The target was an MGMT family protein.

Target sequence: MSSIIDDVLAAVEALPPRTVVSYSDLAELVGTSPRRVGTIMAGHGHEVEWWRVTNVRGTLPDHLMEEARRHWDDEGLGGGVDMLRAHAPDPQEWELNWQRLRIQA

Starting minibinder sequence: DEEDEDEENELLMELAFAIENPGRDPEARRRRREIRRRAYRIAWRWGRNPDGREDARIVRELLERLP

Computed backbone of the complex, before any changes:
């Protein structure tokens, strides 16, 4: 049985290329709360591609935005709510990737 | 009330950034004081309920790491 921390980090790692999600999207996949996702990302987010996880407006705190925008620009993402809409992962692909990573533990 | 979750998560990510990238100038110190105050209030609020106790503990641990 994997920990909730491992499950959340694996869900970020499972994101297909050029996709982004909100904290709420992660919480829904993993089966936890957005609050728990937020605390996990604060403590462990440096271990994963954290710029792919934003609030529902497609933004991050100001000090993180400069680095996030560089990554978003490199991937053609653009930022904001339009990014979340246009670059949402296919949910079946995301879940399949996630289950494969969880089993490998 | 549910809109507060985004603001709380943003504060927590700001806390994580400040732990990794502290500054010595007066503006950086003022920002850390404000982050500390807001995060402490969040941890206190969450800790009042059993379902928030673990998250409150994590926030307090992060606060111990803030310079």
């Amino acid at each position: 049985m994997s920990s909730i921390i491992d499950d959340v980090l694996a869900a970020v790692e499972a994101l297909p290329p050029r996709t982004v999600v909100s904290y709420s999207d992660l919480a829904e996949l993993v089966g936890t709360s957005p609050r728990r996702v937020g605390t996990i990302m604060a403590g462990h987010g440096h271990e994963v591609e954290w710029w792919r996880v934003t609030n529902v407006r497609g933004t991050l705190p100001d000090h993180l935005m400069e680095e996030a925008r560089r990554h978003w620009d490199d991937e053609g993402l653009g930022g904001g709510v339009d990014m979340l809409r246009a670059h949402a992962p296919d949910p079946q692909e995301w879940e399949l990737n996630w289950q494969r990573l969880r089993i490998q533990a | 009330d549910e809109e507060d979750e985004d603001e709380e998560n943003e504060l927590l990510m700001e806390l994580a950034f400040a732990i990794e990238n502290p500054g010595r100038d007066p503006e950086a110190r003022r920002r850390r004081r404000e982050i500390r105050r807001r995060a402490y209030r969040i941890a206190w609020r969450w800790g009042r309920n059993p379902d928030g106790r673990e998250d409150a503990r994590i926030v307090r641990e992060l606060l111990e790491r803030l310079p």

All structures and outcomes here were predicted by computation, and none has been tested experimentally.

The first candidate made two replacements in the binder, Met13→Phe and Glu54→Lys, and its predicted binding was weaker. In the starting design, Met13 on the first helix lay against the target's Met41, Ala42, Pro61 and Leu64, while Glu54 on the third helix touched the target's Arg36. The candidate could not be placed confidently on the target. A rigid ring may have crowded the hydrophobic patch, or lysine may have repelled the arginine. The starting design remained the incumbent, the best design so far and the basis for the next candidate.

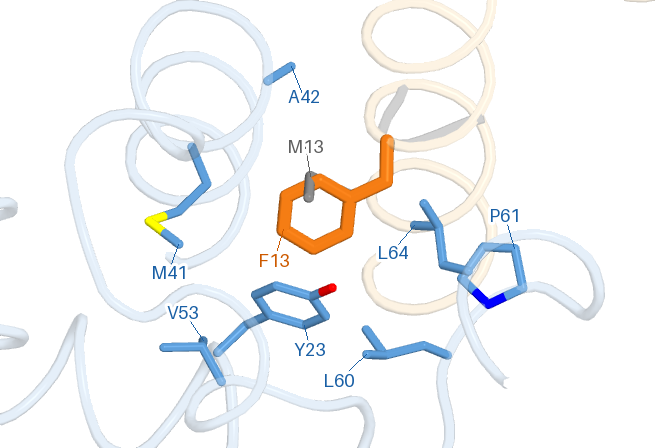
Met13→Phe near target Met41, Ala42, Pro61 and Leu64, with the old side chain gray, the new one orange and target residues blue. Throughout, dashed lines are the polar contacts of just the one model drawn; the text counts only contacts that most of the models share.

With Leu12→Phe, computed binding went down. The binder's Leu12, on the first helix, had rested against the target's Thr39. No reliable pose emerged with phenylalanine, so a lack of room for the ring is only a possible explanation.

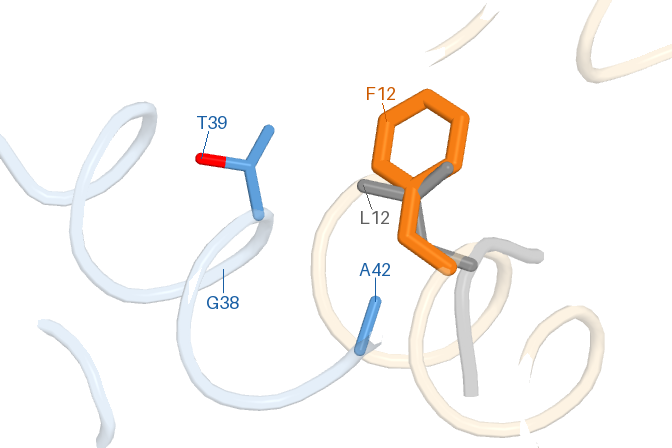
Leu12→Phe beside target Gly38, Thr39 and Ala42.

Combining Leu12→Asn with Trp46→Glu reduced predicted binding. Both original residues had touched the target's Thr39, and Trp46, on the second helix, also lay against the target's Arg35. Exchanging them for polar groups probably removed useful nonpolar surface, but the candidate's placement was uncertain and neither replacement could be blamed alone.

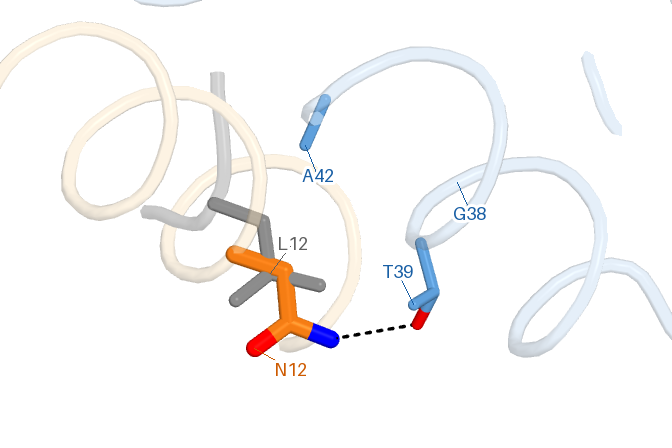
Leu12→Asn beside target Gly38, Thr39 and Ala42.

Asn9→Leu together with Trp46→Gln also gave weaker predicted binding. The binder's Asn9, on the first helix, had contacted the target's Tyr23 and Gly38 and hydrogen bonded to the backbone of its Pro34. A leucine side chain cannot form that bond, and glutamine offers the target's Arg35 less surface than tryptophan does. Either loss could have mattered, and there was no dependable pose to inspect.

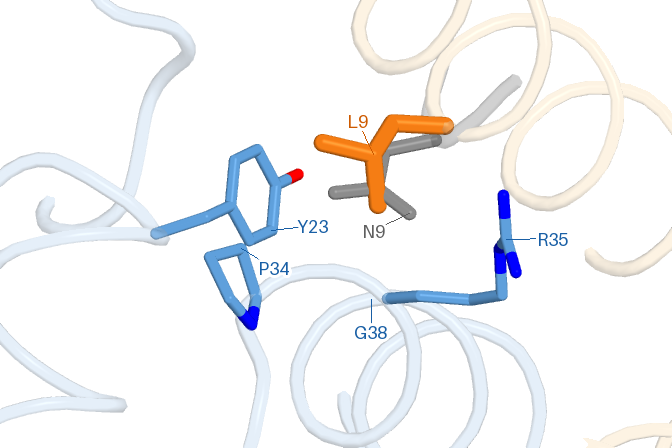
Asn9→Leu among target Tyr23, Pro34, Arg35 and Gly38.

The next candidate carried Glu14→Asp, and computed binding went down. From the first helix, Glu14 had reached the target's Pro61 and His63, whereas the variant had no clear bound arrangement. Aspartate keeps the charge but is one methylene shorter and less suited to a helix, so reach or helix stability may have suffered.

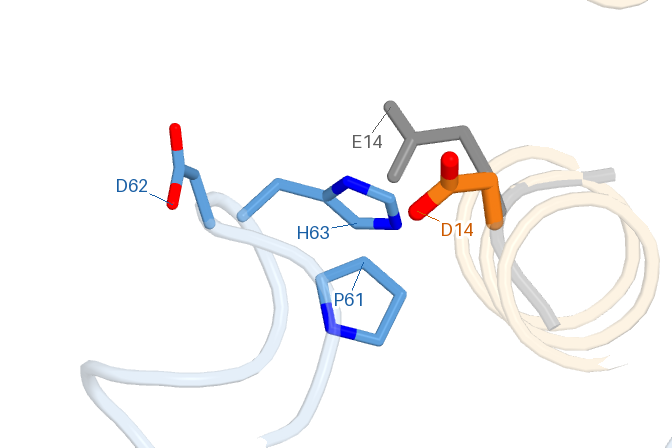
Glu14→Asp near target Pro61, Asp62 and His63.

Predicted binding was reduced by Asp51→Leu. On the third helix, Asp51 had held the target's Arg35 through a salt bridge and a backbone hydrogen bond. The new contacts could not be established, but leucine has no charge with which to pair with arginine, a plausible reason for the decline.

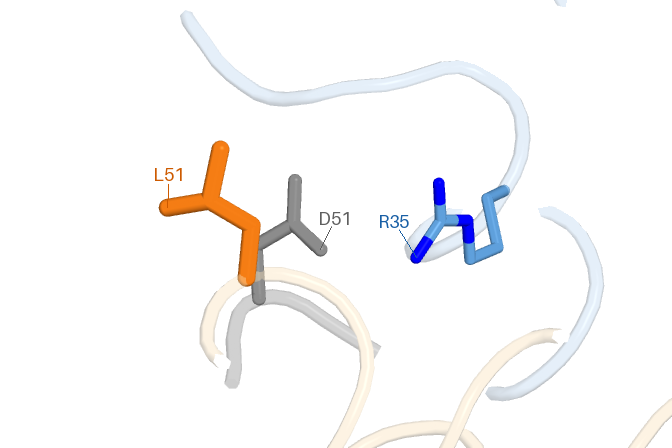
Asp51→Leu next to target Arg35.

Asp55→Tyr made predicted binding weaker. The binder's Asp55, also on the third helix, had formed salt bridges with the target's Arg35 and Arg36 and a hydrogen bond with its Thr39. The variant found no convincing position, which suggests that a neutral ring was a poor substitute for a compact acid beside these arginines.

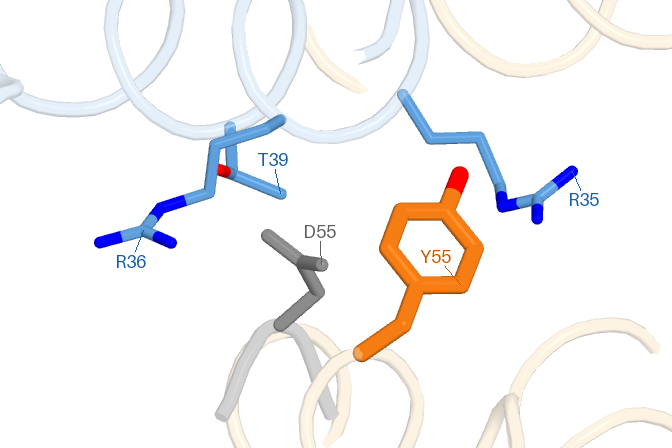
Asp55→Tyr facing target Arg35, Arg36 and Thr39.

At the same position, Asp55→Trp sent computed binding down as well. Tryptophan cannot keep the salt bridges either, and the pose was again uncertain. Because both aromatic replacements removed charge and added bulk, they did not reveal which change was more costly.

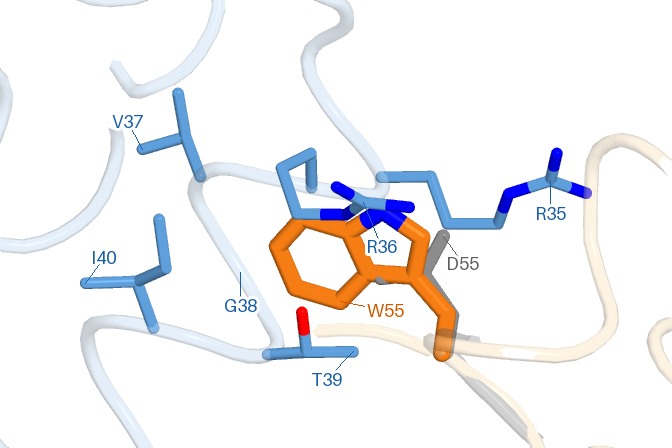
Asp55→Trp, laid onto the earlier design's pose, near target Arg35, Arg36 and Thr39.

With Asn9→Asp, predicted binding was reduced. The complex could not be modelled with confidence, but chemistry offers a likely cause. Asparagine can donate a hydrogen bond to the backbone carbonyl of the target's Pro34, while the similarly shaped aspartate would face that oxygen with a negative charge and no donor.

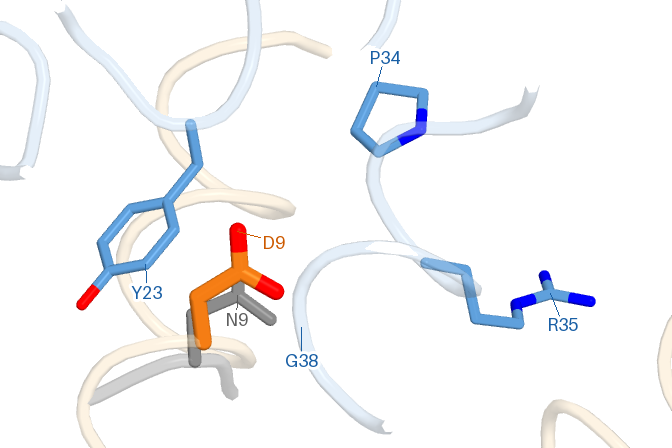
Asn9→Asp among target Tyr23, Pro34, Arg35 and Gly38.

Asn49→Asp, still made on the starting design, gave much stronger predicted binding. Asn49, in the loop between the binder's second and third helices, had no consistent contact with the target, whereas Asp49 formed a salt bridge with the target's Arg35. Here the change from amide to acid met a positive partner, and it probably helped anchor the binder.

Elsewhere, binder Glu3 gained contact with target Val56, and binder Asp6 with target Tyr23 and Ser24. Binder Met13 and Trp46 lost touch with target Pro61 and Thr39, respectively, and the backbone hydrogen bond between binder Asp51 and target Arg35 disappeared. This candidate became the incumbent.

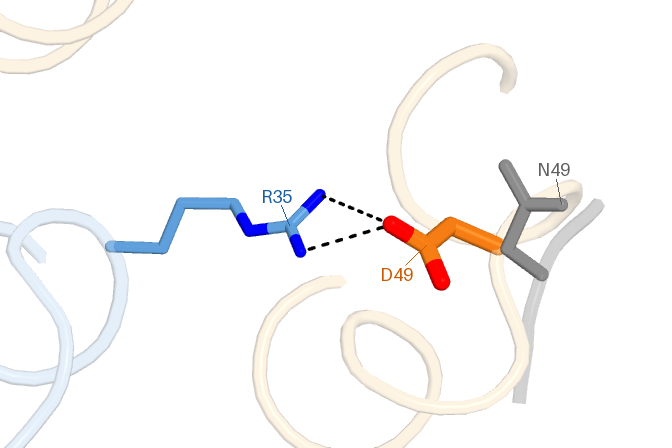
Asn49→Asp next to target Arg35, with the old binder laid onto the new pose.

When Arg31→Pro and Asp49→Glu were made together, computed binding went down sharply. In the incumbent, Arg31 on the second helix had touched and hydrogen bonded to the target's His63. Proline may have distorted that helix, or the longer glutamate may have misaligned the salt bridge to the target's Arg35. The candidate had no trustworthy pose, and the two effects could not be separated.

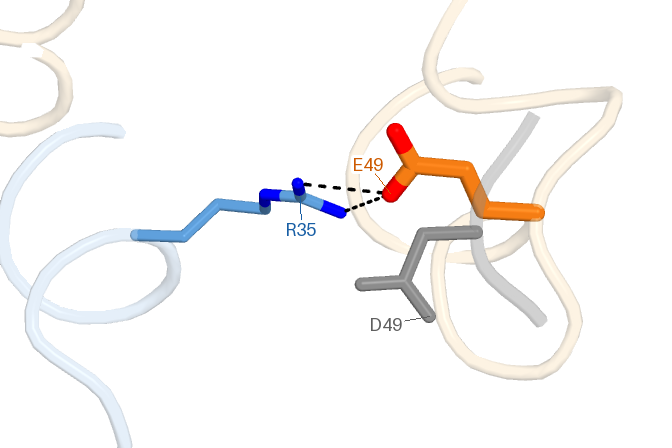
Asp49→Glu next to target Arg35.

Predicted binding was far weaker after Asp6→Ala. Near the start of the first helix, Asp6 had sat against the target's Tyr23, Asn55 and Val56, hydrogen bonding to its Ser24 and the Val56 backbone. Alanine only grazed Asn55. Binder Glu3 also left Val56, and binder Glu7 lost its salt bridge with target Arg57, although binder Met13 and Trp46 regained their earlier contacts. The aspartate appeared to hold this end of the helix in place.

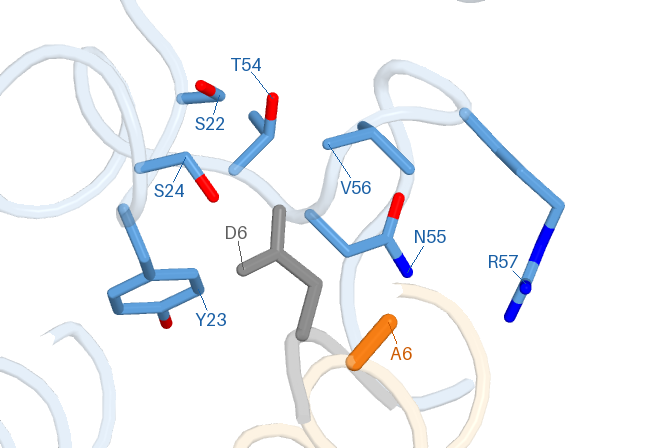
Asp6→Ala among target Tyr23, Ser24, Asn55, Val56 and Arg57.

A candidate with Ala16→Gly and Asn21→Arg greatly improved predicted binding. On the first helix, Ala16 had rested on the target's Ala42, which glycine hardly reached. In the following loop, Asn21 had no regular partner, but Arg21 formed a salt bridge with the target's Glu67.

Binder Phe17 also exchanged target His63 for His46 and Trp50, and binder Met13 recovered target Pro61, while binder Glu7 lost its packing against target Arg57 and binder Asp55 its hydrogen bond to target Thr39. The new charge pair may have driven the gain, or glycine may have let the helix settle differently. Neither was tested alone, and both were carried forward with Asp49 in the new incumbent.

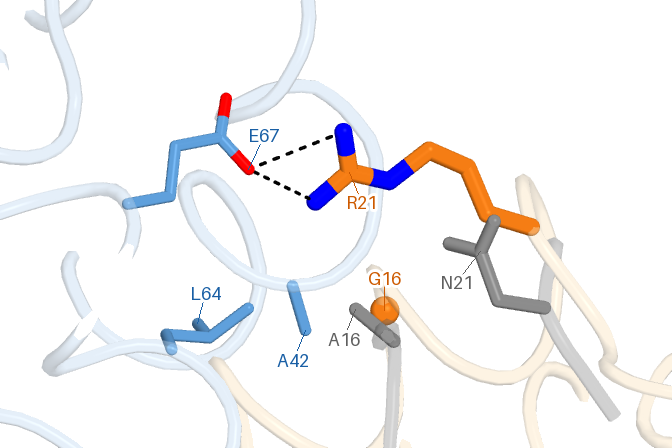
Asn21→Arg and Ala16→Gly near target Ala42, Leu64 and Glu67.

Computed binding went up with Met13→Leu. In the incumbent, Met13 had contacted the target's Tyr23, Met41, Trp50 and Pro61. Leucine kept Met41 and Pro61 and traded the aromatic residues for the target's Leu64, while binder Leu12 eased away from target Gly38. A branched, less flexible aliphatic side chain may have fitted this hydrophobic patch at a lower entropic cost. The candidate took over as incumbent.

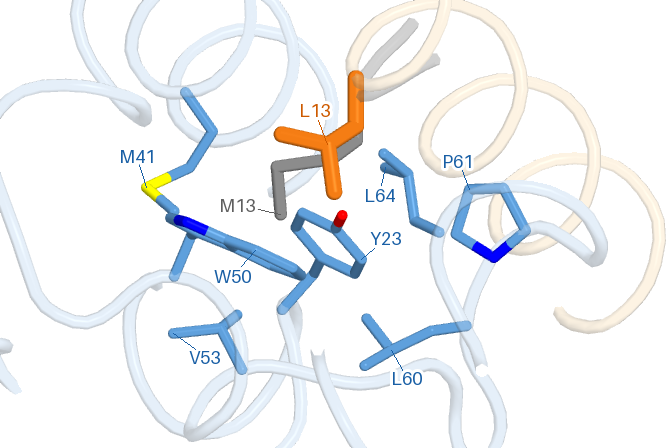
Met13→Leu among target Tyr23, Met41, Trp50, Pro61 and Leu64.

Arg31→Leu left predicted binding essentially unchanged. Leucine lay against the target's His63 just as arginine had, suggesting that this contact did not need a positive charge. The incumbent kept Arg31.

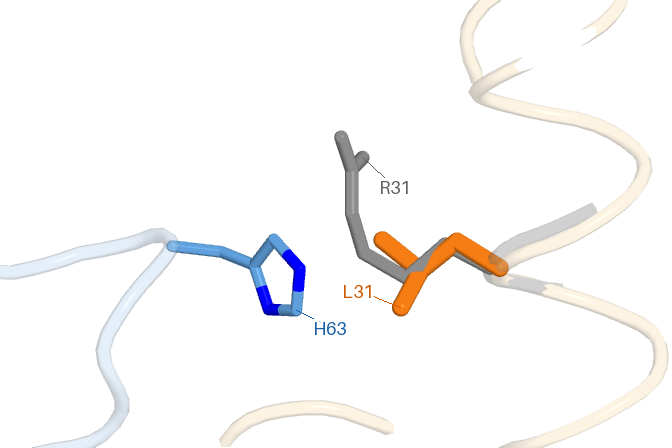
Arg31→Leu beside target His63.

After Asn9→Tyr, computed binding stayed about level. Tyrosine retained contact with the target's Tyr23, lay against its Pro34 and Arg35 instead of Gly38, and moved the hydrogen bond from the Pro34 backbone to that of Arg35. Binder Glu3 also gained a salt bridge with target Arg57. Unlike leucine and aspartate, tyrosine has a side-chain hydrogen bond donor, which may explain why it was tolerated. It was not carried forward.

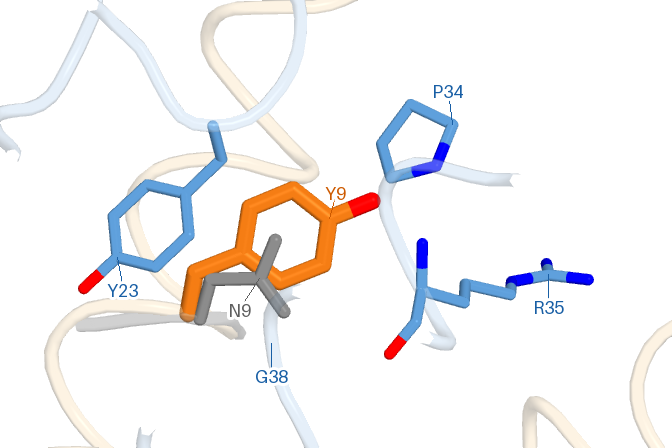
Asn9→Tyr among target Tyr23, Pro34, Arg35 and Gly38.

The replacement Glu20→Leu made little difference to predicted binding. At the end of the first helix, either side chain leaned on the target's His46, so the contact seemed not to depend on charge. Binder Glu10 lost a hydrogen bond to target Thr59 with no evident net cost, and the incumbent stayed.

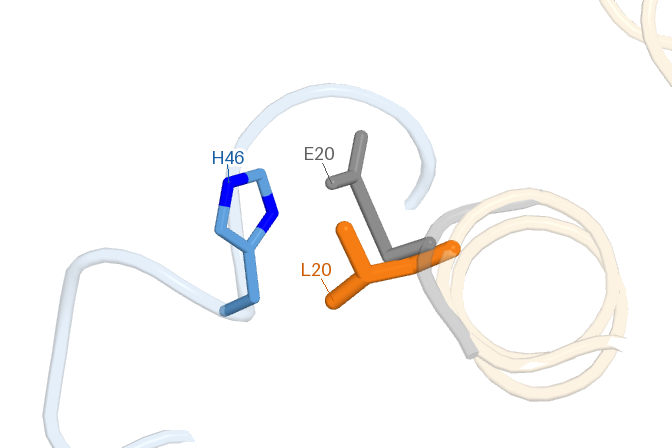
Glu20→Leu beside target His46.

Leu12→Met reduced predicted binding. Leucine had by now only brushed the target's Gly38, Thr39 and Ala42, whereas methionine settled against Gly38. Binder Asp55 regained its hydrogen bond to Thr39, but binder Glu10 lost contact with target Leu60. These mixed changes did not clearly explain the outcome, and Leu12 was retained.

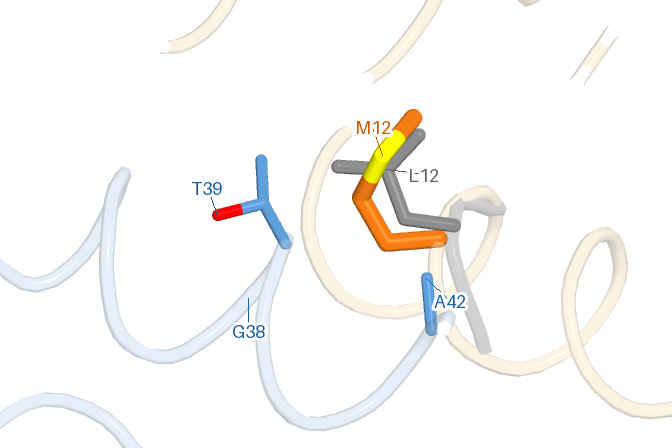
Leu12→Met beside target Gly38, Thr39 and Ala42.

With Phe17→Val, predicted binding was weaker. From the first helix, the phenylalanine ring had spanned the target's His46, Trp50 and Leu64, but valine reached only Leu64. Binder Leu13 picked up Trp50, and binder Glu10 lost its hydrogen bond to target Thr59. The small side chain probably could not replace the ring's packing against two aromatic neighbors.

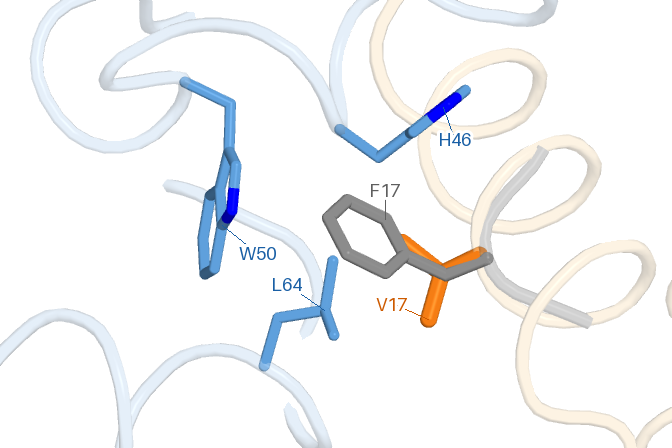
Phe17→Val among target His46, Trp50 and Leu64.

The best design overall carried Met13→Leu, Ala16→Gly, Asn21→Arg and Asn49→Asp. Its predicted binding was much stronger than that of the starting design, and its interface was modelled with confidence.

Final sequence: DEEDEDEENELLLELGFAIERPGRDPEARRRRREIRRRAYRIAWRWGRDPDGREDARIVRELLERLP

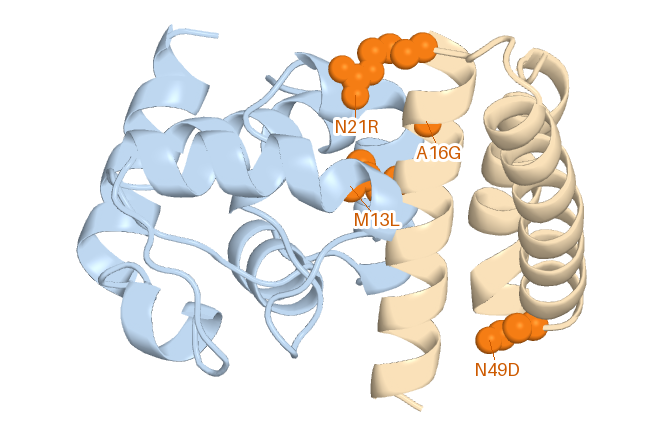
The whole final complex, with the target pale blue, the binder pale orange and the side chains that differ from the start shown as orange spheres.

Against this target, the predictions favored a hydrophobic center flanked by matched charges. At the center, they preferred leucine at binder position 13, against target Met41, Pro61 and Leu64, and an aromatic ring at 17, against target His46 and Trp50. On one flank, they favored aspartates at binder positions 49, 51 and 55, near target Arg35 and Arg36. On the other, they favored arginine at 21 opposite target Glu67, though it was tested only together with glycine at 16.

The predictions also favored hydrogen bonding along the binder's first helix, with aspartate at 6 for the target's Val56 backbone and a donor such as asparagine or tyrosine at 9. Binder Glu10 bonded to target Asn55 and Thr59 but was never varied. Leucine remained the preferred residue at binder position 12 and was tolerated at 20 and 31. The changes that the predictions argued against were swapping the binder's interface acids for uncharged side chains, putting an acid at position 9, shortening Glu14 and shrinking Phe17.